# Designing an antibody Fv against a halobacterial output domain-containing protein

Our target was a halobacterial output domain-containing protein, or a domain of it: MYMASSELSTSDLLDQQLTVRRVDSVDPTATVRHVDQLEPAALEEFYELCEDGGSIPVTDAELEVGEVIVFTDYFVVDGV

Our starting binder was this antibody Fv: VH: EVQLVESGGGLVKPGGSLKLSCAASGFTFDDYFMSWVRQTPEKRLEWVAMISMLGSNSYYPDSVKGRFTISRDNAKNTLYLQMSSLRSEDTAMYYCARFDIYKSLAYWGQGTLVTVSS VL: DIQMTQSPASQSASLGESVTITCLASQTRRIRIAWYQQKPGKSPQLLIYAASKLADGVPSRFSGSGSGTKFSFKISSLQAEDFVSYYCQQHRIVSSTFGGGTKLEIK

Backbone model:
């Protein structure tokens, strides 16, 4: 029980904060949403993430790690 | 050079309707959220509407919700504000403004005057 | 919604002096603050964004500061063209509120 979760524990730690990074191309398997498709809460989160040094707690987030947001560029949501 | 030119203002009676237009040029129009902001005769600035890049979402303060509709035609680089059930307190100069995620409302038009009076 | 209380409503000052204008937000976390100048007969012009960052082409005598619910805007070494009106704004994508404005008069 304890040792079977070590990768899950690492994954849980990586999901504590969300950030975004600009990318030139999109992984074909990624979930992709345009900013127009975001609900108001998710849109406010995205704008906060786009500020310099922006991050939000994963537990408060509507955005999901690994999804791509289409804005003026492609932005990948990362877990930190 | 970014340019925003409003039109369609005028004199209307209370309860009337009016549609404002804003012609945009000098930038890729559908890369930006767009906004309407009005200035009352008392010089107060009031935000009245915001619309997303493709027009899928729009937002309003309670003071105009249900009476005003923001829209855009990206093929024509034009923003609109349909106003209905107008009241005397809607009398204002109406500005079109481009929203920038980093710089807020850095670009404004020159405004179009709406007067609601008997 | 957030209320923005801007003070003073008017201020007299002489050339070369410094003035400070304040805005108080009623409450909220994550307030984004901008400051605008408006000359008579013209639309507002952005001076400060993100509470403290100068917009392009804005002279360095303009500055902004603050956090939480209290924000300040300062003009150092007042020039003749600075005796006009100023507004603060909090903005979020789904809502925005302006302060009541400050008219700066030469004396």
């Amino acid at each position: 029980m304890y040792m079977a979760s070590s990768e899950l524990s690492t994954s849980d730690l990586l999901d504590q904060q969300l950030t975004v990074r600009r990318v030139d191309s999109v992984d074909p398997t990624a979930t992709v949403r345009h900013v127009d498709q975001l609900e108001p809460a998710a849109l406010e989160e995205f704008y906060e993430l786009c500020e310099d040094g922006g991050s939000i707690p994963v537990t408060d987030a509507e955005l999901e790690v690994g999804e791509v947001i289409v804005f003026t560029d492609y932005f990948v949501v990362d877990g930190v | 050079e970014v340019q925003l030119v409003e039109s369609g203002g005028g004199l209307v009676k209370p309860g009337g309707s009016l549609k404002l237009s804003c012609a945009a040029s000098g930038f890729t129009f559908d890369d930006y959220f767009m906004s309407w902001v009005r200035q009352t005769p008392e010089k107060r600035l009031e935000w009245v509407a915001m619309i997303s890049m493709l027009g899928s979402n729009s937002y309003y303060p309670d003071s105009v919700k249900g009476r005003f509709t923001i829209s855009r035609d990206n093929a024509k680089n034009t923003l609109y504000l349909q106003m209905s059930s107008l009241r005397s307190e809607d009398t204002a100069m109406y500005y079109c403004a481009r929203f920038d995620i980093y710089k807020s409302l850095a670009y404004w038009g020159q405004g179009t005057l709406v007067t609601v009076s008997s | 919604d957030i209320q923005m209380t801007q003070s003073p409503a008017s201020q007299s000052a002489s050339l070369g002096e410094s003035v400070t204008i304040t805005c108080l937000a009623s409450q909220t976390r994550r307030i984004r603050i901008a400051w605008y100048q408006q000359k008579p007969g013209k639309s507002p012009q952005l001076l400060i964004y993100a509470a403290s960052k100068l917009a392009d082409g804005v002279p360095s005598r303009f500055s902004g500061s603050g956090s939480g619910t209290k924000f300040s805007f300062k003009i150092s070494s007042l020039q003749a063209e600075d005796f006009v009106s100023y507004y603060c704004q909090q903005h979020r994508i789904v809502s925005s509120t302006f302060g009541g404005g400050t008219k700066l008069e030469i004396k």

Numbering runs sequentially along each chain, not by an antibody scheme. All structures and outcomes here are a model's predictions, plausible but never measured.

Let's look at the site, which was largely helical. Heavy-chain CDR-H2 surrounded target D36 with hydrogen bonds. Hydrophobic side chains of the binder covered target L43, Y47, C50 and F71, while light-chain arginines paired with target E44, E48 and E51. Each round made replacements in the template, the best design so far.

## Round 1: heavy-chain S52A, light-chain I93R

Heavy-chain S52A with light-chain I93R: predicted binding deteriorated sharply versus the template. The serine had hydrogen-bonded to target D36, and the isoleucine had rested against target L43, E44 and Y47. The variant could not be placed reliably, so we can only infer a cost from removing the hydroxyl, putting charge on a partly hydrophobic surface, or both.

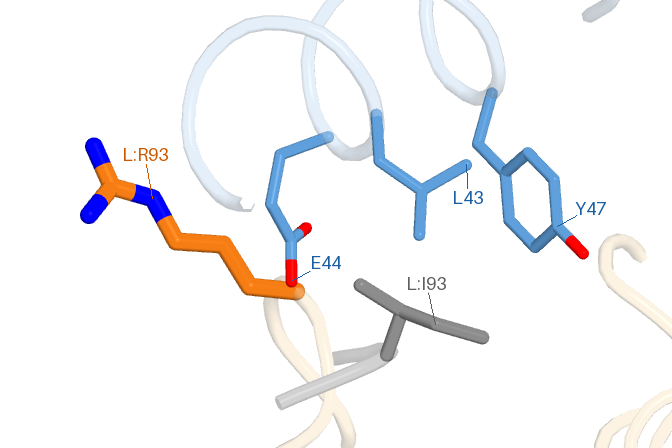
Light-chain I93R is overlaid on the template's pose, with the old side chain gray, the new orange, and target L43, E44 and Y47 blue. Here and below, any dashes link polar atoms that lie close in one sampled model; the text counts only contacts that most of the models share.

## Round 2: heavy-chain F33D, light-chain R30I

With heavy-chain F33D and light-chain R30I, the model suggested, the binder may well have bound far less avidly. The phenylalanine had covered target L43, and the arginine had formed a salt bridge with target E48. No trustworthy pose emerged, but neither new side chain offered the chemistry of its predecessor.

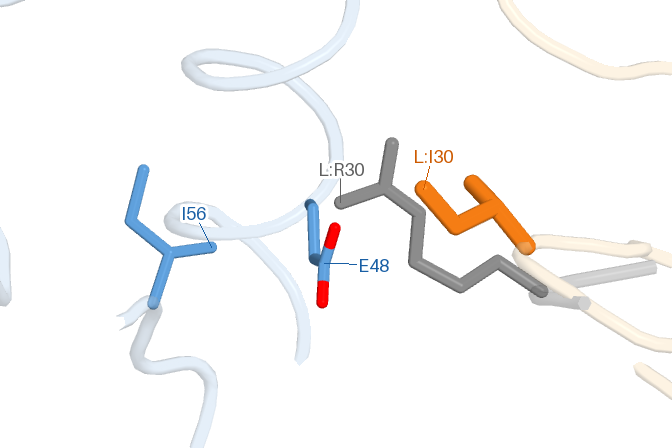
Light-chain R30I is overlaid on the template's pose beside target E48 and I56.

## Round 3: heavy-chain M53Y, light-chain R30K

The binder with heavy-chain M53Y and light-chain R30K was expected to bind less avidly than the template. The tyrosine gave up target H34, reached V35 and L43, and hydrogen-bonded to Y47. The lysine, however, lost the bridge to target E48, and hydrogen bonds to target C50 and E44 disappeared elsewhere. Those losses may have outweighed the local gains.

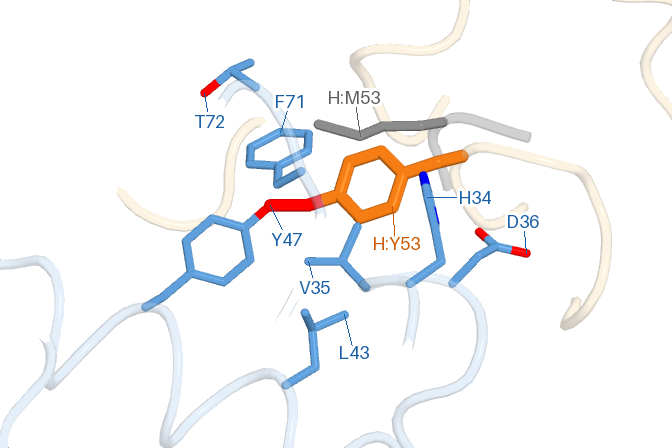
Heavy-chain M53Y is shown with target H34, V35, D36, L43, Y47, F71 and T72.

## Round 4: heavy-chain G55R and I101V

The variant with heavy-chain G55R and I101V behaved in the model as a compromised binder. The glycine's backbone had bonded to target D36, and the isoleucine had touched target Y47, C50 and F71. The new pose was uncertain. Arginine may have strained a turn suited to glycine, or the shorter valine may have covered too little.

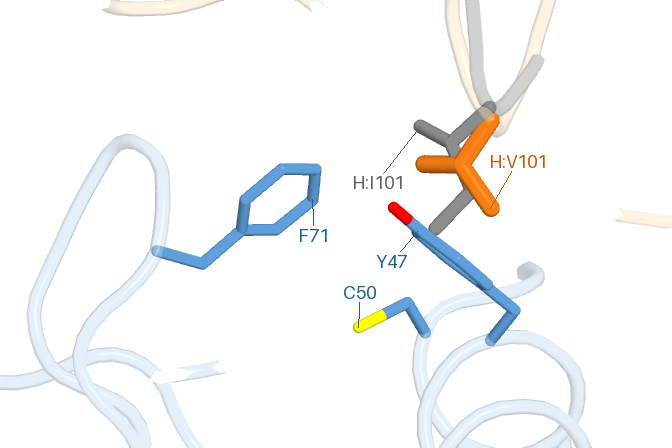
Heavy-chain I101V is shown with target Y47, C50 and F71.

## Round 5: heavy-chain S56T and Y102F

Provided heavy-chain S56T and Y102F were present, the binder's predicted hold stayed about the same. Threonine, which also has a hydroxyl, kept serine's bonds to target D36. Phenylalanine still lay against target C50 but lost the bond to its backbone, and heavy-chain F99 left target Y47. We still had our original template.

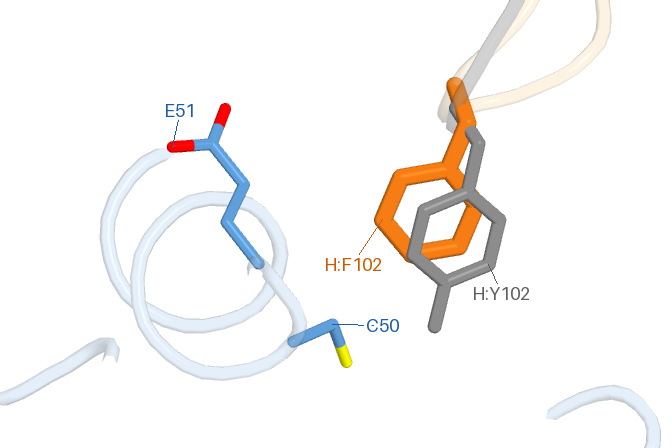
Heavy-chain Y102F appears beside target C50 and E51.

## Round 6: heavy-chain F33N and Y102G

With heavy-chain F33N and Y102G, the binder likely ranked below the template in predicted binding. The old rings had contacted target L43 and C50, respectively. The model settled on no dependable pose, so the loss of hydrophobic surface is only a plausible explanation.

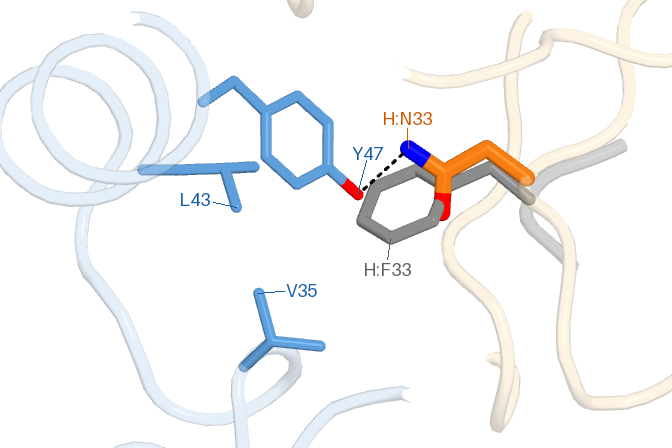
Heavy-chain F33N appears beside target V35, L43 and Y47.

## Round 7: heavy-chain M53L and I101F

Heavy-chain M53L with I101F: predicted binding improved over the template. Leucine kept methionine's contacts with target H34, D36 and F71 and added V35. Phenylalanine kept target Y47, C50 and F71 and added a backbone hydrogen bond to Y47, although heavy-chain Y102 lost its bond to target C50. Either replacement may have fitted the hydrophobic patch more snugly. Both went into the new template.

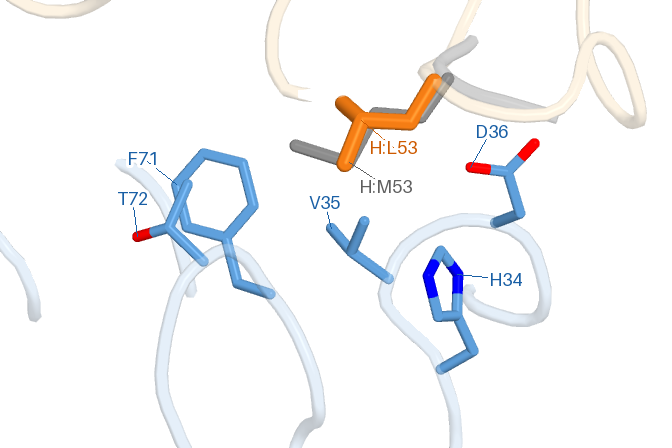
Heavy-chain M53L is shown with target H34, V35, D36, F71 and T72.

## Round 8: heavy-chain L53F and N57Y

With heavy-chain L53F and N57Y, the modelled binder may well have bound much less avidly. Phenylalanine lost target H34, and tyrosine traded asparagine's bond to the target D36 backbone for contact with L38 and E39. Among other losses, heavy-chain G55 also released target D36. Perhaps the larger rings distorted the loop around that aspartate.

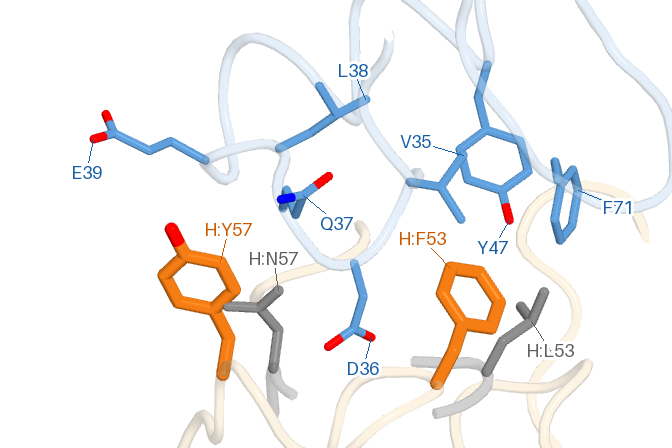
Heavy-chain L53F and N57Y are shown with target V35, D36, Q37, L38, E39, Y47 and F71.

## Round 9: heavy-chain D31N and L53F

The binder with heavy-chain D31N and L53F was expected to bind less avidly than the template. Asparagine only grazed target T72, where aspartate had rested. Phenylalanine again lost target H34, while heavy-chain F99 left target Y47 and heavy-chain F101 left target C50 and F71. The extra ring may have crowded its neighbours off the patch.

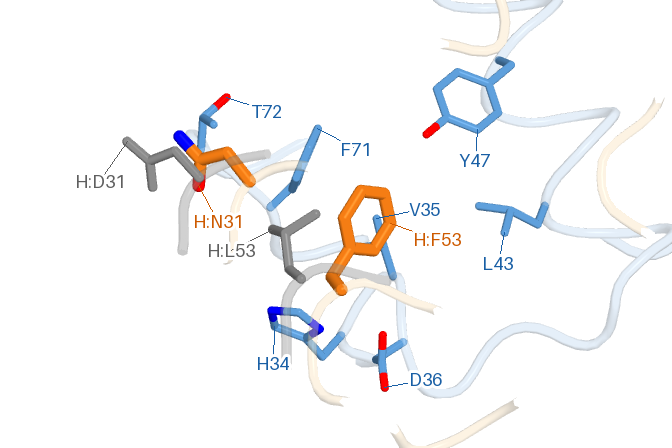
Heavy-chain L53F and D31N appear with target H34, V35, D36, L43, Y47, F71 and T72.

## Round 10: heavy-chain F33Y and L53M

The variant with heavy-chain F33Y and L53M behaved as a weaker binder in the model. Both positions lost target V35, heavy-chain D31 left target T72, and heavy-chain G55 lost its bond to target D36. New contacts with target E44 and E51 apparently did not compensate.

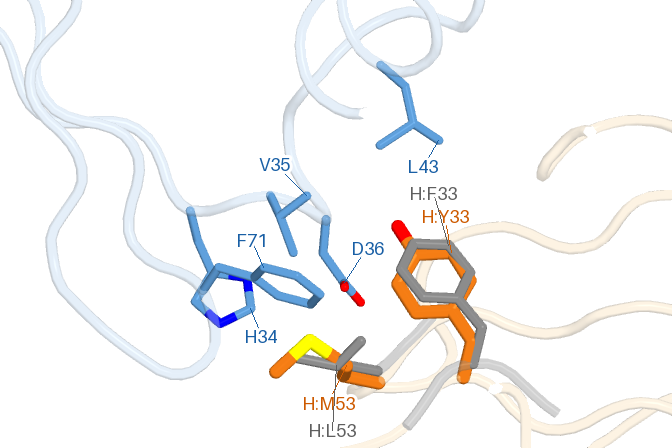
Heavy-chain L53M and F33Y appear with target H34, V35, D36, L43 and F71.

## Round 11: heavy-chain N57Y, light-chain V94L

Once heavy-chain N57Y and light-chain V94L were present, the binder's predicted hold loosened. Leucine reproduced valine's contacts with target P40 and E44. Tyrosine lay against target D36 and L38 but again forfeited the bond to the D36 backbone. That made it the likelier cause, though it was never tested alone.

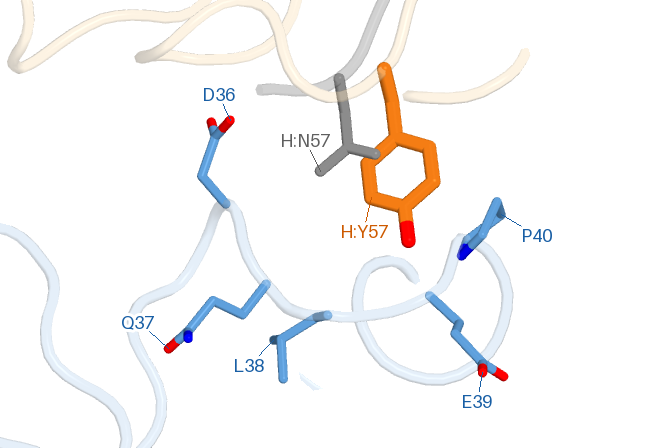
Heavy-chain N57Y is shown with target D36, Q37, L38, E39 and P40.

## Round 12: heavy-chain F99L and F101Y

With heavy-chain F99L and F101Y, the binder likely fell below the template in computed binding. Leucine made no lasting contact where the ring had met target Y47. Tyrosine still touched target Y47 and F71 but lost C50 and the backbone bond to Y47. Shorter reach, or a hydroxyl in hydrophobic surroundings, could explain the decline.

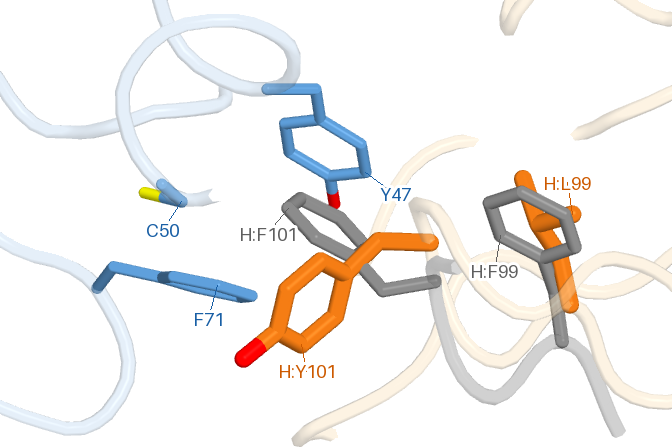
Heavy-chain F101Y and F99L are shown with target Y47, C50 and F71.

## Round 13: heavy-chain F33H, light-chain R92S

Heavy-chain F33H with light-chain R92S: predicted binding deteriorated versus the template. Phenylalanine had covered target V35 and L43, whereas the more polar histidine merely brushed L43 and Y47. Serine could not maintain the salt bridge that arginine made with target E44 in this template. Packing on target Y47 and F71 also thinned, and either replacement may have contributed.

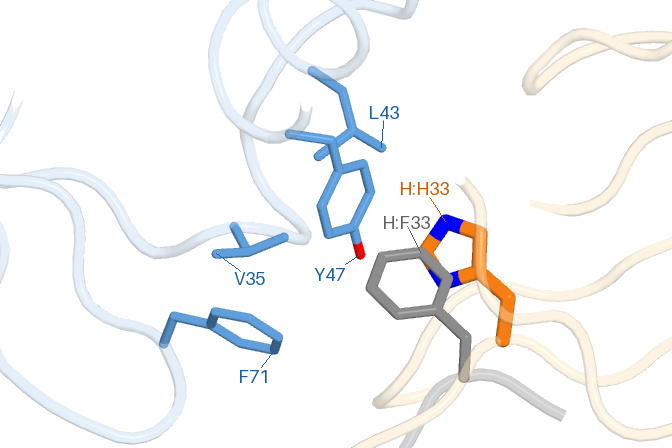
Heavy-chain F33H appears beside target V35, L43, Y47 and F71.

## Round 14: heavy-chain Y102K, light-chain V94T

With heavy-chain Y102K and light-chain V94T, the modelled binder may well have bound more avidly. The tyrosine had only skimmed target Y47 and E51, but lysine formed a salt bridge with target D52, as did light-chain K53. Threonine, shaped much like valine, kept the contacts with target P40 and E44 and added a hydrogen bond to E44. Both plausibly suited the acidic surface, and the pair joined the template.

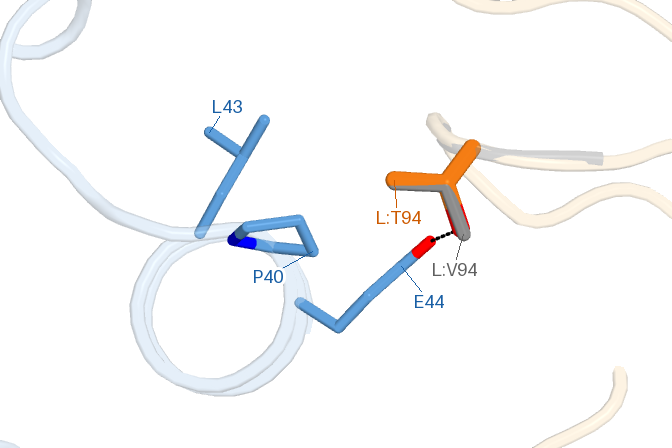
Light-chain V94T appears beside target P40, L43 and E44.

## Round 15: heavy-chain L54Y, light-chain T94Y

The binder with heavy-chain L54Y and light-chain T94Y was expected to bind far less avidly than the template. The heavy-chain tyrosine kept leucine's contacts with target H34 and D36. The light-chain tyrosine lost target P40 and the hydrogen bonds to E44, and neighbouring light-chain I93 lost its own bond to that glutamate. This suggested too much bulk in CDR-L3, and the template stayed unchanged.

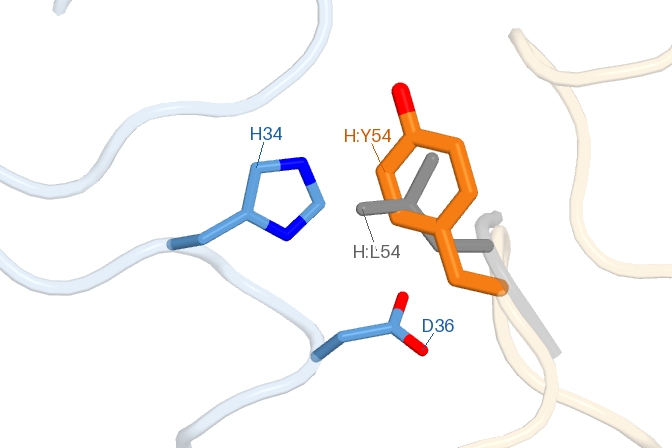
Heavy-chain L54Y is shown with target H34 and D36.

## What this target wants from a binder

The overall best design came from round 14. It carried heavy-chain M53L, I101F and Y102K with light-chain V94T, and its predicted binding was far better than at the start, with a confidently modelled interface.

Here is its sequence: VH: EVQLVESGGGLVKPGGSLKLSCAASGFTFDDYFMSWVRQTPEKRLEWVAMISLLGSNSYYPDSVKGRFTISRDNAKNTLYLQMSSLRSEDTAMYYCARFDFKKSLAYWGQGTLVTVSS VL: DIQMTQSPASQSASLGESVTITCLASQTRRIRIAWYQQKPGKSPQLLIYAASKLADGVPSRFSGSGSGTKFSFKISSLQAEDFVSYYCQQHRITSSTFGGGTKLEIK

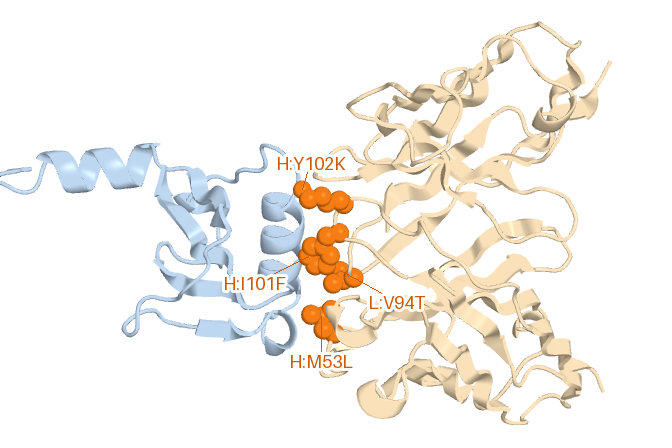
The final complex shows the target in pale blue, the binder in pale orange, and side chains that differ from the start as orange spheres.

So what should we take away? Replacements always came in pairs, so each preference is an inference. First, the predictions favored an intact hydrogen-bonding loop around target D36, including heavy-chain S52, G55 and N57, with serine or threonine at heavy-chain 56.

Second, they favored well-fitted hydrophobic cover for target V35, L43, Y47, C50 and F71: leucine at heavy-chain 53, phenylalanines at heavy-chain 33, 99 and 101, and isoleucine at light-chain 93.

Third, they favored positive or hydrogen-bonding partners for the acids: heavy-chain K102 for target D52, light-chain R30 for target E48, and light-chain R92 and the compact T94 for target E44.

Finally, they argued against polar groups at heavy-chain 33, aromatic rings at heavy-chain 53 and 57, arginine at light-chain 93, and bulk at light-chain 94.